The starting design is a 92-residue minibinder that lays its first two helices against a mostly helical patch of its target, a YCII-related domain-containing protein from Sordariomycetes fungi.

Target sequence: MALRLRHFATALQRPSASPISSSTVARTSTYFRRTMASSNVPTPAPGKFEWLVVVPDKPGMKAKRLEVRPQHFAGLAKHLEAGAMKTGGAYFHTKPDNDDPTTWDFAGSTIVIEAASKEEIVEMLNADIYASSGVWDVENAQILPAKFAFRKL

Starting binder: MSEEEKELRRKKLKIKFDEYVAKQAKANKAYKKAKAKADKTGSEKDKKEAKRLNSEAQKLEMEVEQLFILLAQSPKSKDPKIEKLADKFLNQ

Here is the predicted structure of the unmutated complex.
């Protein structure tokens, strides 16, 4: 959960005078901490980055989503084996209050993916049965490069 | 459990996962066939059979999800609930 802990770092050193601004120093320190990877978030492989992906479902596709969901899991297994998918699941328009997926108000999928580019992620999404079955609206997916500050098990 | 033992259990769980994906696909195909027949005939006998097959397919879907969750576990996890769930599939 990356809370926006980002304070815009400033690079000003304090030689003197007025402290410069404490915001300047604070921003520099905060930036340094944010750009130094936390020890509990592995550094991506060379040339790769982590991406926050939110893929909405197309309207009316709940029944199809449930129908092909086991095949969707089968397709995801190789990405887990490869270490490319760091977390993922469904998101909803309203919070579920039971354990019966047939009653849930699915809105889409959210995934954290390690990949070299947005284009690689679009190809990965389009290869999923949720895309070929018409469940995912890949054209309207949000695919954002991200720096995650922590990952708890 | 040693790293080697954990890797062997994970390989066994992957085999189970693939088996259950195939079982679920067969169950869903049987359900679709029965559903189409029930839709055509409208008979209560056919509706009851389609409902039975749907329940079986849904149970297998849940089990595929459970196996996926087991495969997604960190190798360092020692959660007893996860081990009990794994034993459900490995001791069949």
């Amino acid at each position: 959960m990356a809370l926006r802990l980002r304070h815009f770092a400033t690079a000003l050193q304090r030689p003197s005078a007025s402290p410069i601004s404490s915001s300047t120093v604070a921003r520099t320190s905060t930036y340094f901490r944010r750009t130094m990877a936390s020890s509990n978030v592995p550094t991506p492989a060379p040339g790769k980055f982590e991406w926050l992906v939110v893929v909405p479902d197309k309207p009316g596709m709940k029944a199809k989503r449930l129908e092909v969901r086991p095949q969707h899991f089968a397709g995801l297994a190789k990405h887990l084996e490869a270490g490319a998918m760091k977390t993922g699941g469904a998101y909803f328009h309203t919070k579920p209050d039971n354990d019966d997926p047939t009653t849930w108000d699915f809105a889409g999928s959210t995934i954290v993916i390690e990949a070299a580019s947005k284009e690689e992620i679009v190809e990965m999404l389009n290869a999923d049965i949720y895309a070929s079955s018409g469940v995912w609206d890949v054209e309207n997916a949000q695919i954002l490069p991200a720096k995650f500050a922590f990952r708890k098990l | 459990m040693s790293e080697e033992e954990k890797e062997l259990r994970r390989k066994k769980l992957k085999i189970k996962f693939d088996e259950y994906v195939a079982k679920q696909a067969k169950a869903n195909k049987a359900y679709k066939k029965a559903k189409a027949k029930a839709d055509k005939t409208g008979s209560e006998k056919d509706k009851k059979e389609a409902k039975r097959l749907n329940s079986e397919a849904q149970k297998l879907e849940m089990e595929v999800e459970q196996l996926f969750i087991l495969l997604a576990q960190s190798p360092k996890s020692k959660d007893p609930k996860i081990e009990k769930l794994a034993d459900k599939f490995l001791n069949q």

From the first helix, binder Phe17, Val21 and Gln24 cover target Pro70, Phe73, Ala74 and Ala77. From the second, Val64, Phe68 and Ala72 line a strip running from target Pro70 to Leu80. Salt bridges join binder Arg10 to target Glu81, binder Lys32 to target Glu67, and binder Glu61 and Glu65 to target Arg69.

Every structure and outcome here is computed, and none is measured. All mutations are in the binder, and each round builds on the current lead and is compared with it.

## Round 1: positions 24, 61 and 74

What happens with arginine in place of Gln24, methionine in place of Glu61 and isoleucine in place of Ser74? The variant ranks worse. Arg24 adds a hydrogen bond to the backbone of target Leu66, and Met61 trades a salt bridge for nonpolar contact, while Ile74 finds no lasting partner. The binder shifts, however, and its Phe17 and Val64 lose target Ala77 and Phe73 respectively, which may outweigh the gains.

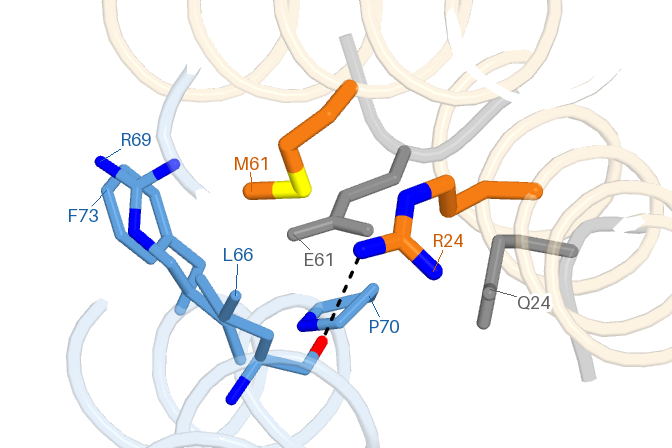
Met61 and Arg24 near target Leu66, Arg69, Pro70 and Phe73, with old side chains gray, new ones orange and target residues blue. In every panel, a dashed line is a polar contact in that particular model; a bond that most other predictions lack is treated as absent in the text.

## Round 2: positions 18, 73 and 76

How does the binder fare with glutamate in place of Asp18, tyrosine in place of Gln73 and alanine in place of Lys76? The calculation disfavors it. None of the original residues holds the target, and of the replacements only Ala76 grazes it, at Leu153. Binder Val64 loses target Phe73, but the contacts do not reveal why.

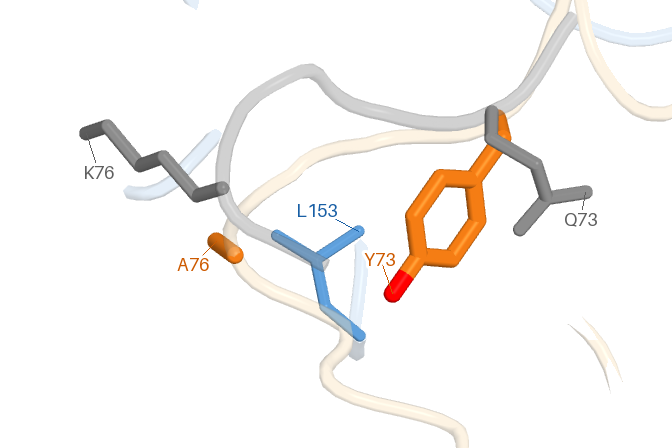
The mutations to Ala76 and Tyr73, shown with target Leu153.

## Round 3: positions 25, 28 and 61

What about isoleucine in place of Ala25, tyrosine in place of Asn28 and methionine in place of Glu61? Computed binding goes up, and this becomes the current lead. Two previously idle positions now reach the target, Ile25 at Gln71 and Tyr28 at Glu67. Met61 gives up the salt bridge to target Arg69 but lies against that residue, Pro70 and Phe73. The larger buried surface probably helps, though Met61 also appears in round 1 and cannot take the credit alone.

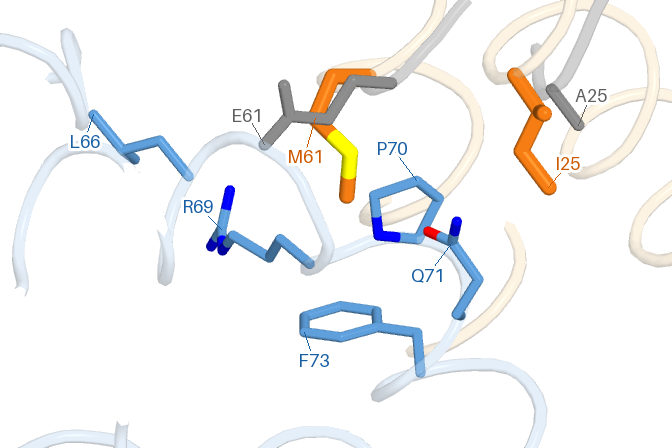
Met61 and Ile25 with target Leu66, Arg69, Pro70, Gln71 and Phe73.

## Round 4: positions 17, 65 and 68

Where do tyrosine in place of Phe17, arginine in place of Glu65 and leucine in place of Phe68 take the design? Far down the ranking. Tyr17 hydrogen-bonds to the target backbone at Phe73 and Ala74 but loses nonpolar contact with Phe73 and Ala77. Leu68 keeps only target Ala77 and Leu80. Arg65 puts a positive charge beside target Arg69 where a salt bridge had been, so repulsion may add to the cost.

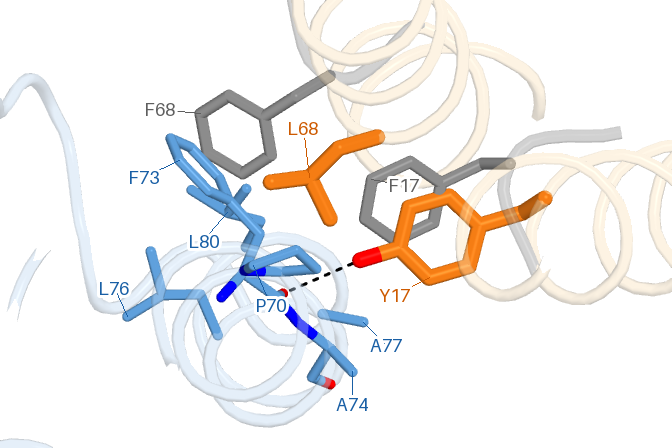
Leu68 and Tyr17 with target Pro70, Phe73, Ala74, Leu76, Ala77 and Leu80.

## Round 5: positions 41, 58 and 68

What comes of asparagine in place of Thr41, histidine in place of Gln58 and tyrosine in place of Phe68? Computed binding drops sharply, and the binder cannot be placed reliably. In the lead, Thr41 is off the interface and Gln58 only brushes target Thr102, whereas Phe68 covers target Phe73, Leu76, Ala77 and Leu80. A hydroxyl on that greasy patch is the likeliest problem.

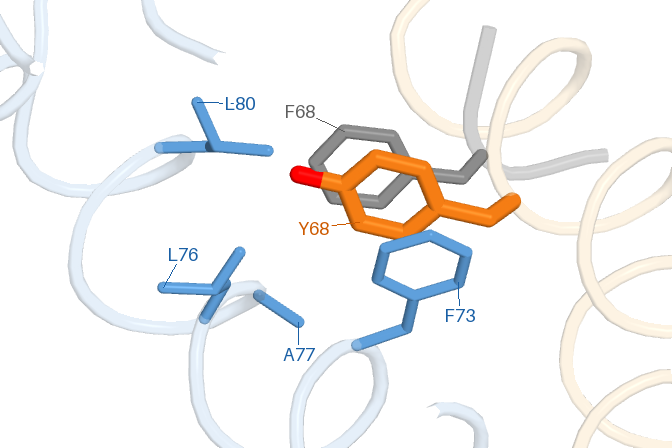
The mutation to Tyr68, with target Phe73, Leu76, Ala77 and Leu80.

## Round 6: positions 17, 21 and 58

What is the effect of tyrosine in place of Phe17, threonine in place of Val21 and lysine in place of Gln58? The design ranks much worse, with no dependable binding arrangement. The first two mutations bring hydroxyls to positions that had covered target Pro70, Phe73, Ala74 and Ala77. Burying polar groups there could be costly, although the new contacts are unknown.

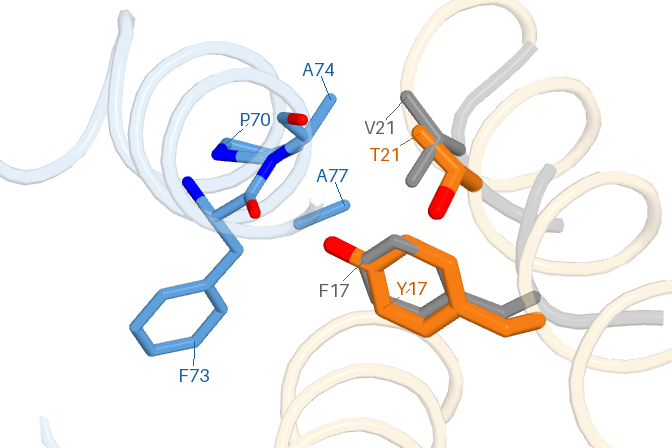
Tyr17 and Thr21 with target Pro70, Phe73, Ala74 and Ala77.

## Round 7: positions 17, 61 and 68

And tyrosine in place of Phe17, glutamine in place of Met61 and isoleucine in place of Phe68? These are strongly disfavored, and the modelled complex is too uncertain to read. All three original side chains touch target Phe73, so its nonpolar surroundings are probably disturbed from several sides. Tyr17 recurs in these large drops, but is never tested alone.

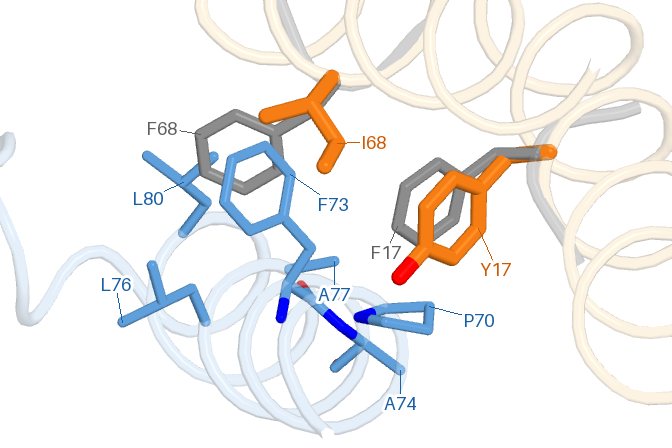
Ile68 and Tyr17, overlaid on the earlier design's pose, with target Pro70, Phe73, Ala74, Leu76, Ala77 and Leu80.

## Round 8: positions 21, 65 and 68

How does the design respond to glutamine in place of Val21, arginine in place of Glu65 and arginine in place of Phe68? It ranks far worse and has no trustworthy placement. In the lead's geometry, Arg65 would face the like charge of target Arg69, Arg68 would bring charge onto the nonpolar patch, and Gln21 would set an amide against target Pro70. Any of these could contribute.

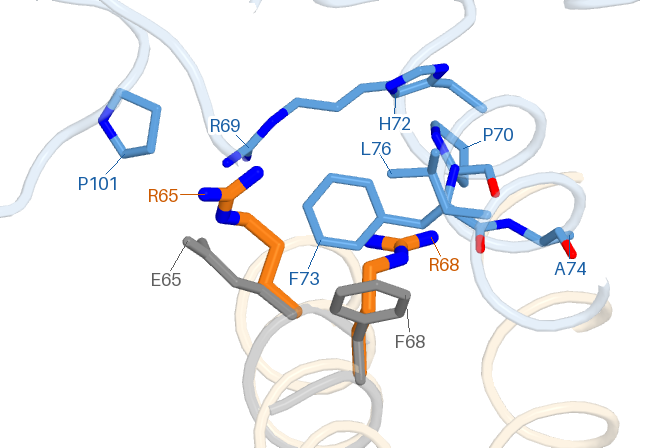
Arg65 and Arg68, overlaid on the earlier design's pose, near target Arg69, Phe73 and Leu76.

## Round 9: positions 25, 65 and 68

What follows from serine in place of Ile25, tryptophan in place of Glu65 and threonine in place of Phe68? A steep fall in computed binding. The binder docks differently, with Trp65 against target Ala2 and Phe73 and the salt bridge to Arg69 gone. Ser25 lets go of target Gln71, and Thr68 misses target Leu76 and Leu80, suggesting that both are too small or too polar.

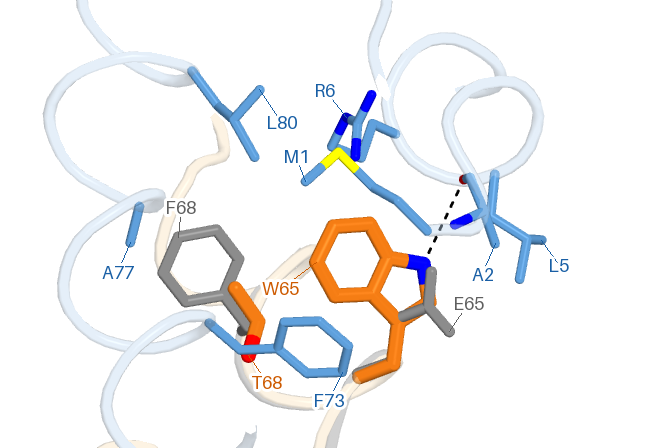
Trp65 and Thr68, with the old binder overlaid on the new pose, near target Ala2, Phe73, Ala77 and Leu80.

## Round 10: positions 65, 68 and 87

What do asparagine in place of Glu65, leucine in place of Phe68 and glutamate in place of Asp87 do? The calculation favors them, and all three carry forward. Leu68 retains target Phe73, Leu76, Ala77 and Leu80, so an aromatic ring appears unnecessary. Asn65 gives up the salt bridge but stays against target Phe73, and position 87 remains off the interface. Elsewhere, binder Tyr28 gains target Leu66, Tyr31 gains Thr102, and Arg10 pairs with Glu81. This makes Tyr17 and Arg65 the stronger suspects in round 4.

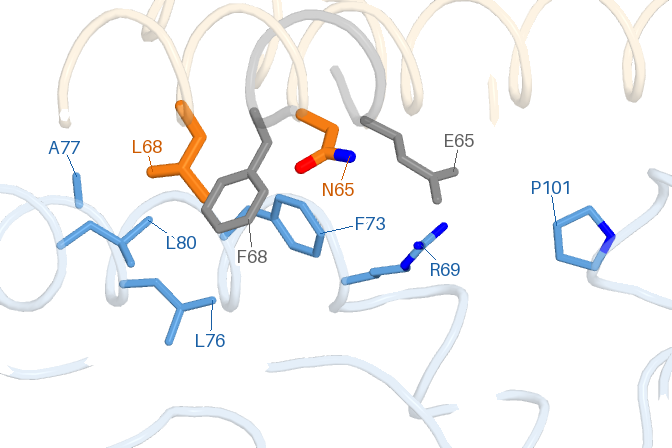
Leu68 and Asn65 with target Arg69, Phe73, Leu76, Ala77, Leu80 and Pro101.

## Round 11: positions 25, 32 and 71

What changes with aspartate in place of Ile25, arginine in place of Lys32 and tyrosine in place of Leu71? Computed binding goes down. Ile25 had rested on target Pro70 and Gln71, while Asp25 merely skims Gln71 and the similarly charged Glu67. Arg32 does not preserve the salt bridge to target Glu67. Tyr71 reaches target Ala77, apparently too little compensation, and binder Leu68 loses target Leu76.

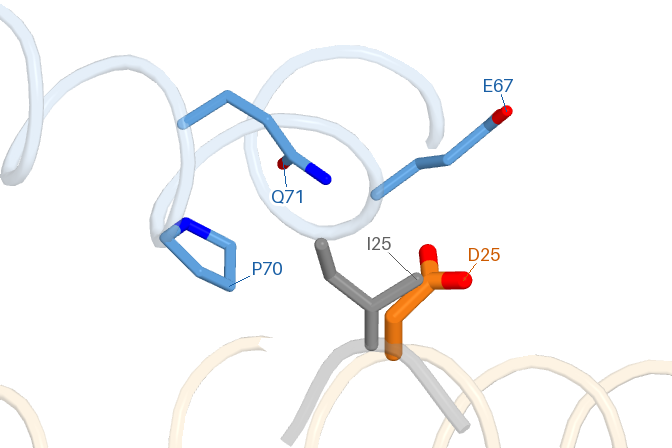
The mutation to Asp25, with target Glu67, Pro70 and Gln71.

## Round 12: positions 24, 54 and 65

How do methionine in place of Gln24, isoleucine in place of Asn54 and tyrosine in place of Asn65 compare? They rank much worse. Met24 and Tyr65 keep their predecessors' partners, target Pro70 and Phe73. Ile54 meets target Thr102 but cannot form the side-chain hydrogen bond that Asn54 made to target Asp100. Binder Tyr31 also loses Thr102, and Met61 loses Pro70, so the bulkier residues may be unsettling their neighbors.

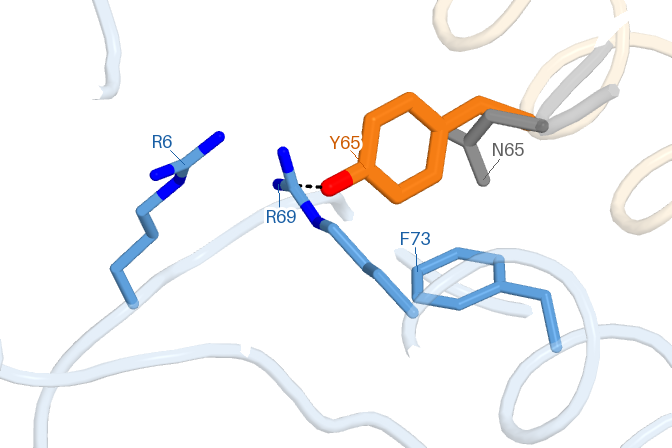
The mutation to Tyr65, with target Arg6, Arg69 and Phe73.

## Round 13: positions 31, 32 and 72

What about phenylalanine in place of Tyr31, arginine in place of Lys32 and glycine in place of Ala72? Computed binding is about level, and the lead stays. Phe31 still meets target Thr102, so the hydroxyl seems dispensable. Arg32 loses the salt bridge to target Glu67, and Gly72 only brushes target Leu80 and Glu81. These peripheral contacts may matter little, which points toward Asp25 or Tyr71 in round 11.

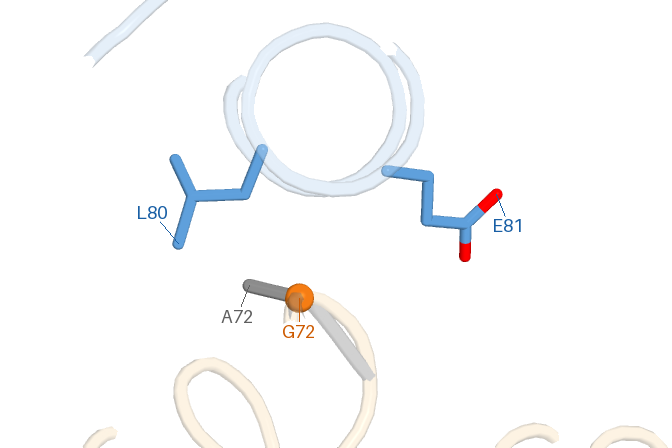
The mutation to Gly72, with the old binder overlaid on the new pose, beside target Leu80 and Glu81.

## Round 14: positions 21, 25 and 54

What results from leucine in place of Val21, asparagine in place of Ile25 and glutamine in place of Asn54? The calculation heavily disfavors the set and cannot settle on a placement. Val21 and Ile25 had shared target Pro70, where a larger and a more polar side chain may fit poorly. The longer Gln54 could also miss the hydrogen bond to target Asp100.

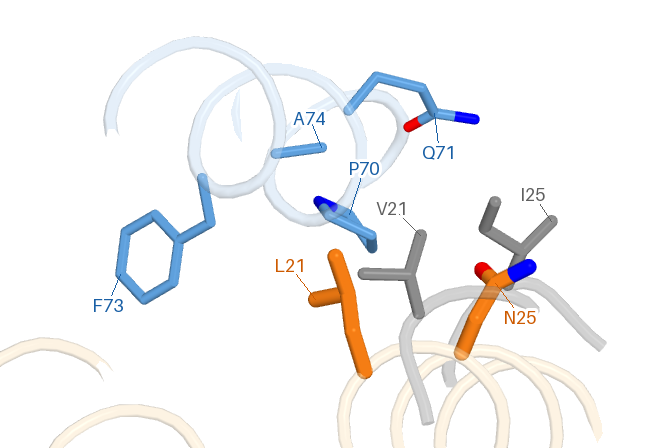
Leu21 and Asn25 with target Pro70, Gln71, Phe73 and Ala74.

## Round 15: positions 24, 62 and 89

Where does the design land with glycine in place of Gln24, lysine in place of Met62 and tyrosine in place of Phe89? It ranks better and takes over as the current lead. Lys62 turns an unused position into a salt bridge with target Asp99. Gly24 gives up most contact with target Pro70, perhaps letting the helix settle, as binder Val21 regains target Ala74. Binder Leu71 also meets target Glu81, while position 89 stays out of contact. No variant separates these contributions.

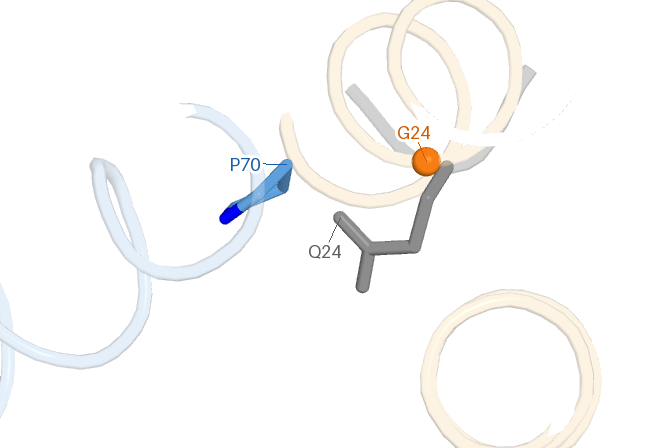
The mutation to Gly24, beside target Pro70.

## Round 16: positions 21, 22 and 65

What happens with leucine in place of Val21, proline in place of Ala22 and aspartate in place of Asn65? Computed binding falls a long way. Leu21 keeps target Pro70 and Ala74, and Asp65 even restores a salt bridge to target Arg69, though binder Met61 loses that residue and Leu71 loses target Glu81. Pro22 has no target partner, but proline lacks the backbone hydrogen a helix needs and may distort the first helix.

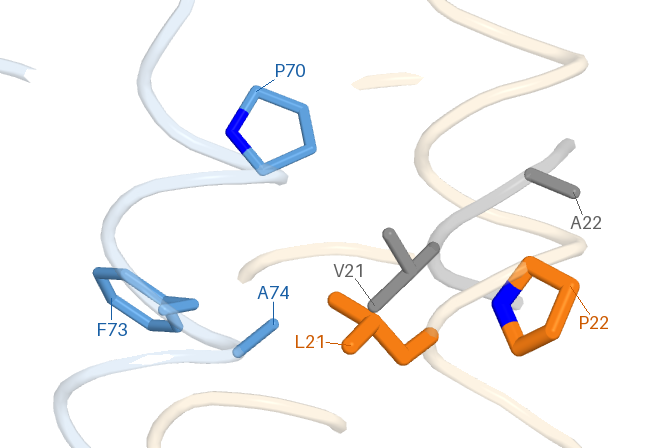
Leu21 and Pro22 with target Pro70, Phe73 and Ala74.

## What this target wants

The best design is the round 15 lead, which combines the mutations of rounds 3, 10 and 15. It ranks far better than the start, with a confidently predicted interface.

Final binder: MSEEEKELRRKKLKIKFDEYVAKGIKAYKAYKKAKAKADKTGSEKDKKEAKRLNSEAQKLMKEVNQLLILLAQSPKSKDPKIEKLAEKYLNQ

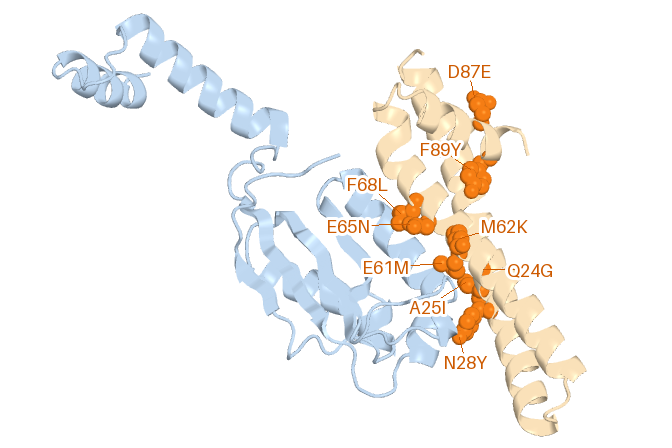
The final complex, with the target pale blue, the binder pale orange and side chains that differ from the start as orange spheres.

The predictions favor nonpolar cover for the target helix from Pro70 to Leu80, supplied by binder Phe17, Val21, Ile25, Met61, Val64 and Leu68. Tyr28 and an aromatic residue at 31 extend the contact to target Leu66, Glu67 and Thr102. At the edge, the favored design keeps a compact, neutral Asn65 by target Phe73, tolerates glycine at 24, and meets the target's acidic loop with Asn54 to Asp100 and Lys62 to Asp99. Salt bridges to target Arg69 and Glu67 appear optional.

Because mutations always come in groups, the cautions are inferences. The predictions argue against tyrosine at binder position 17, replacing Val21, polar residues at 25 or 68, positive or bulky residues at 65, losing Asn54, and proline within the first helix.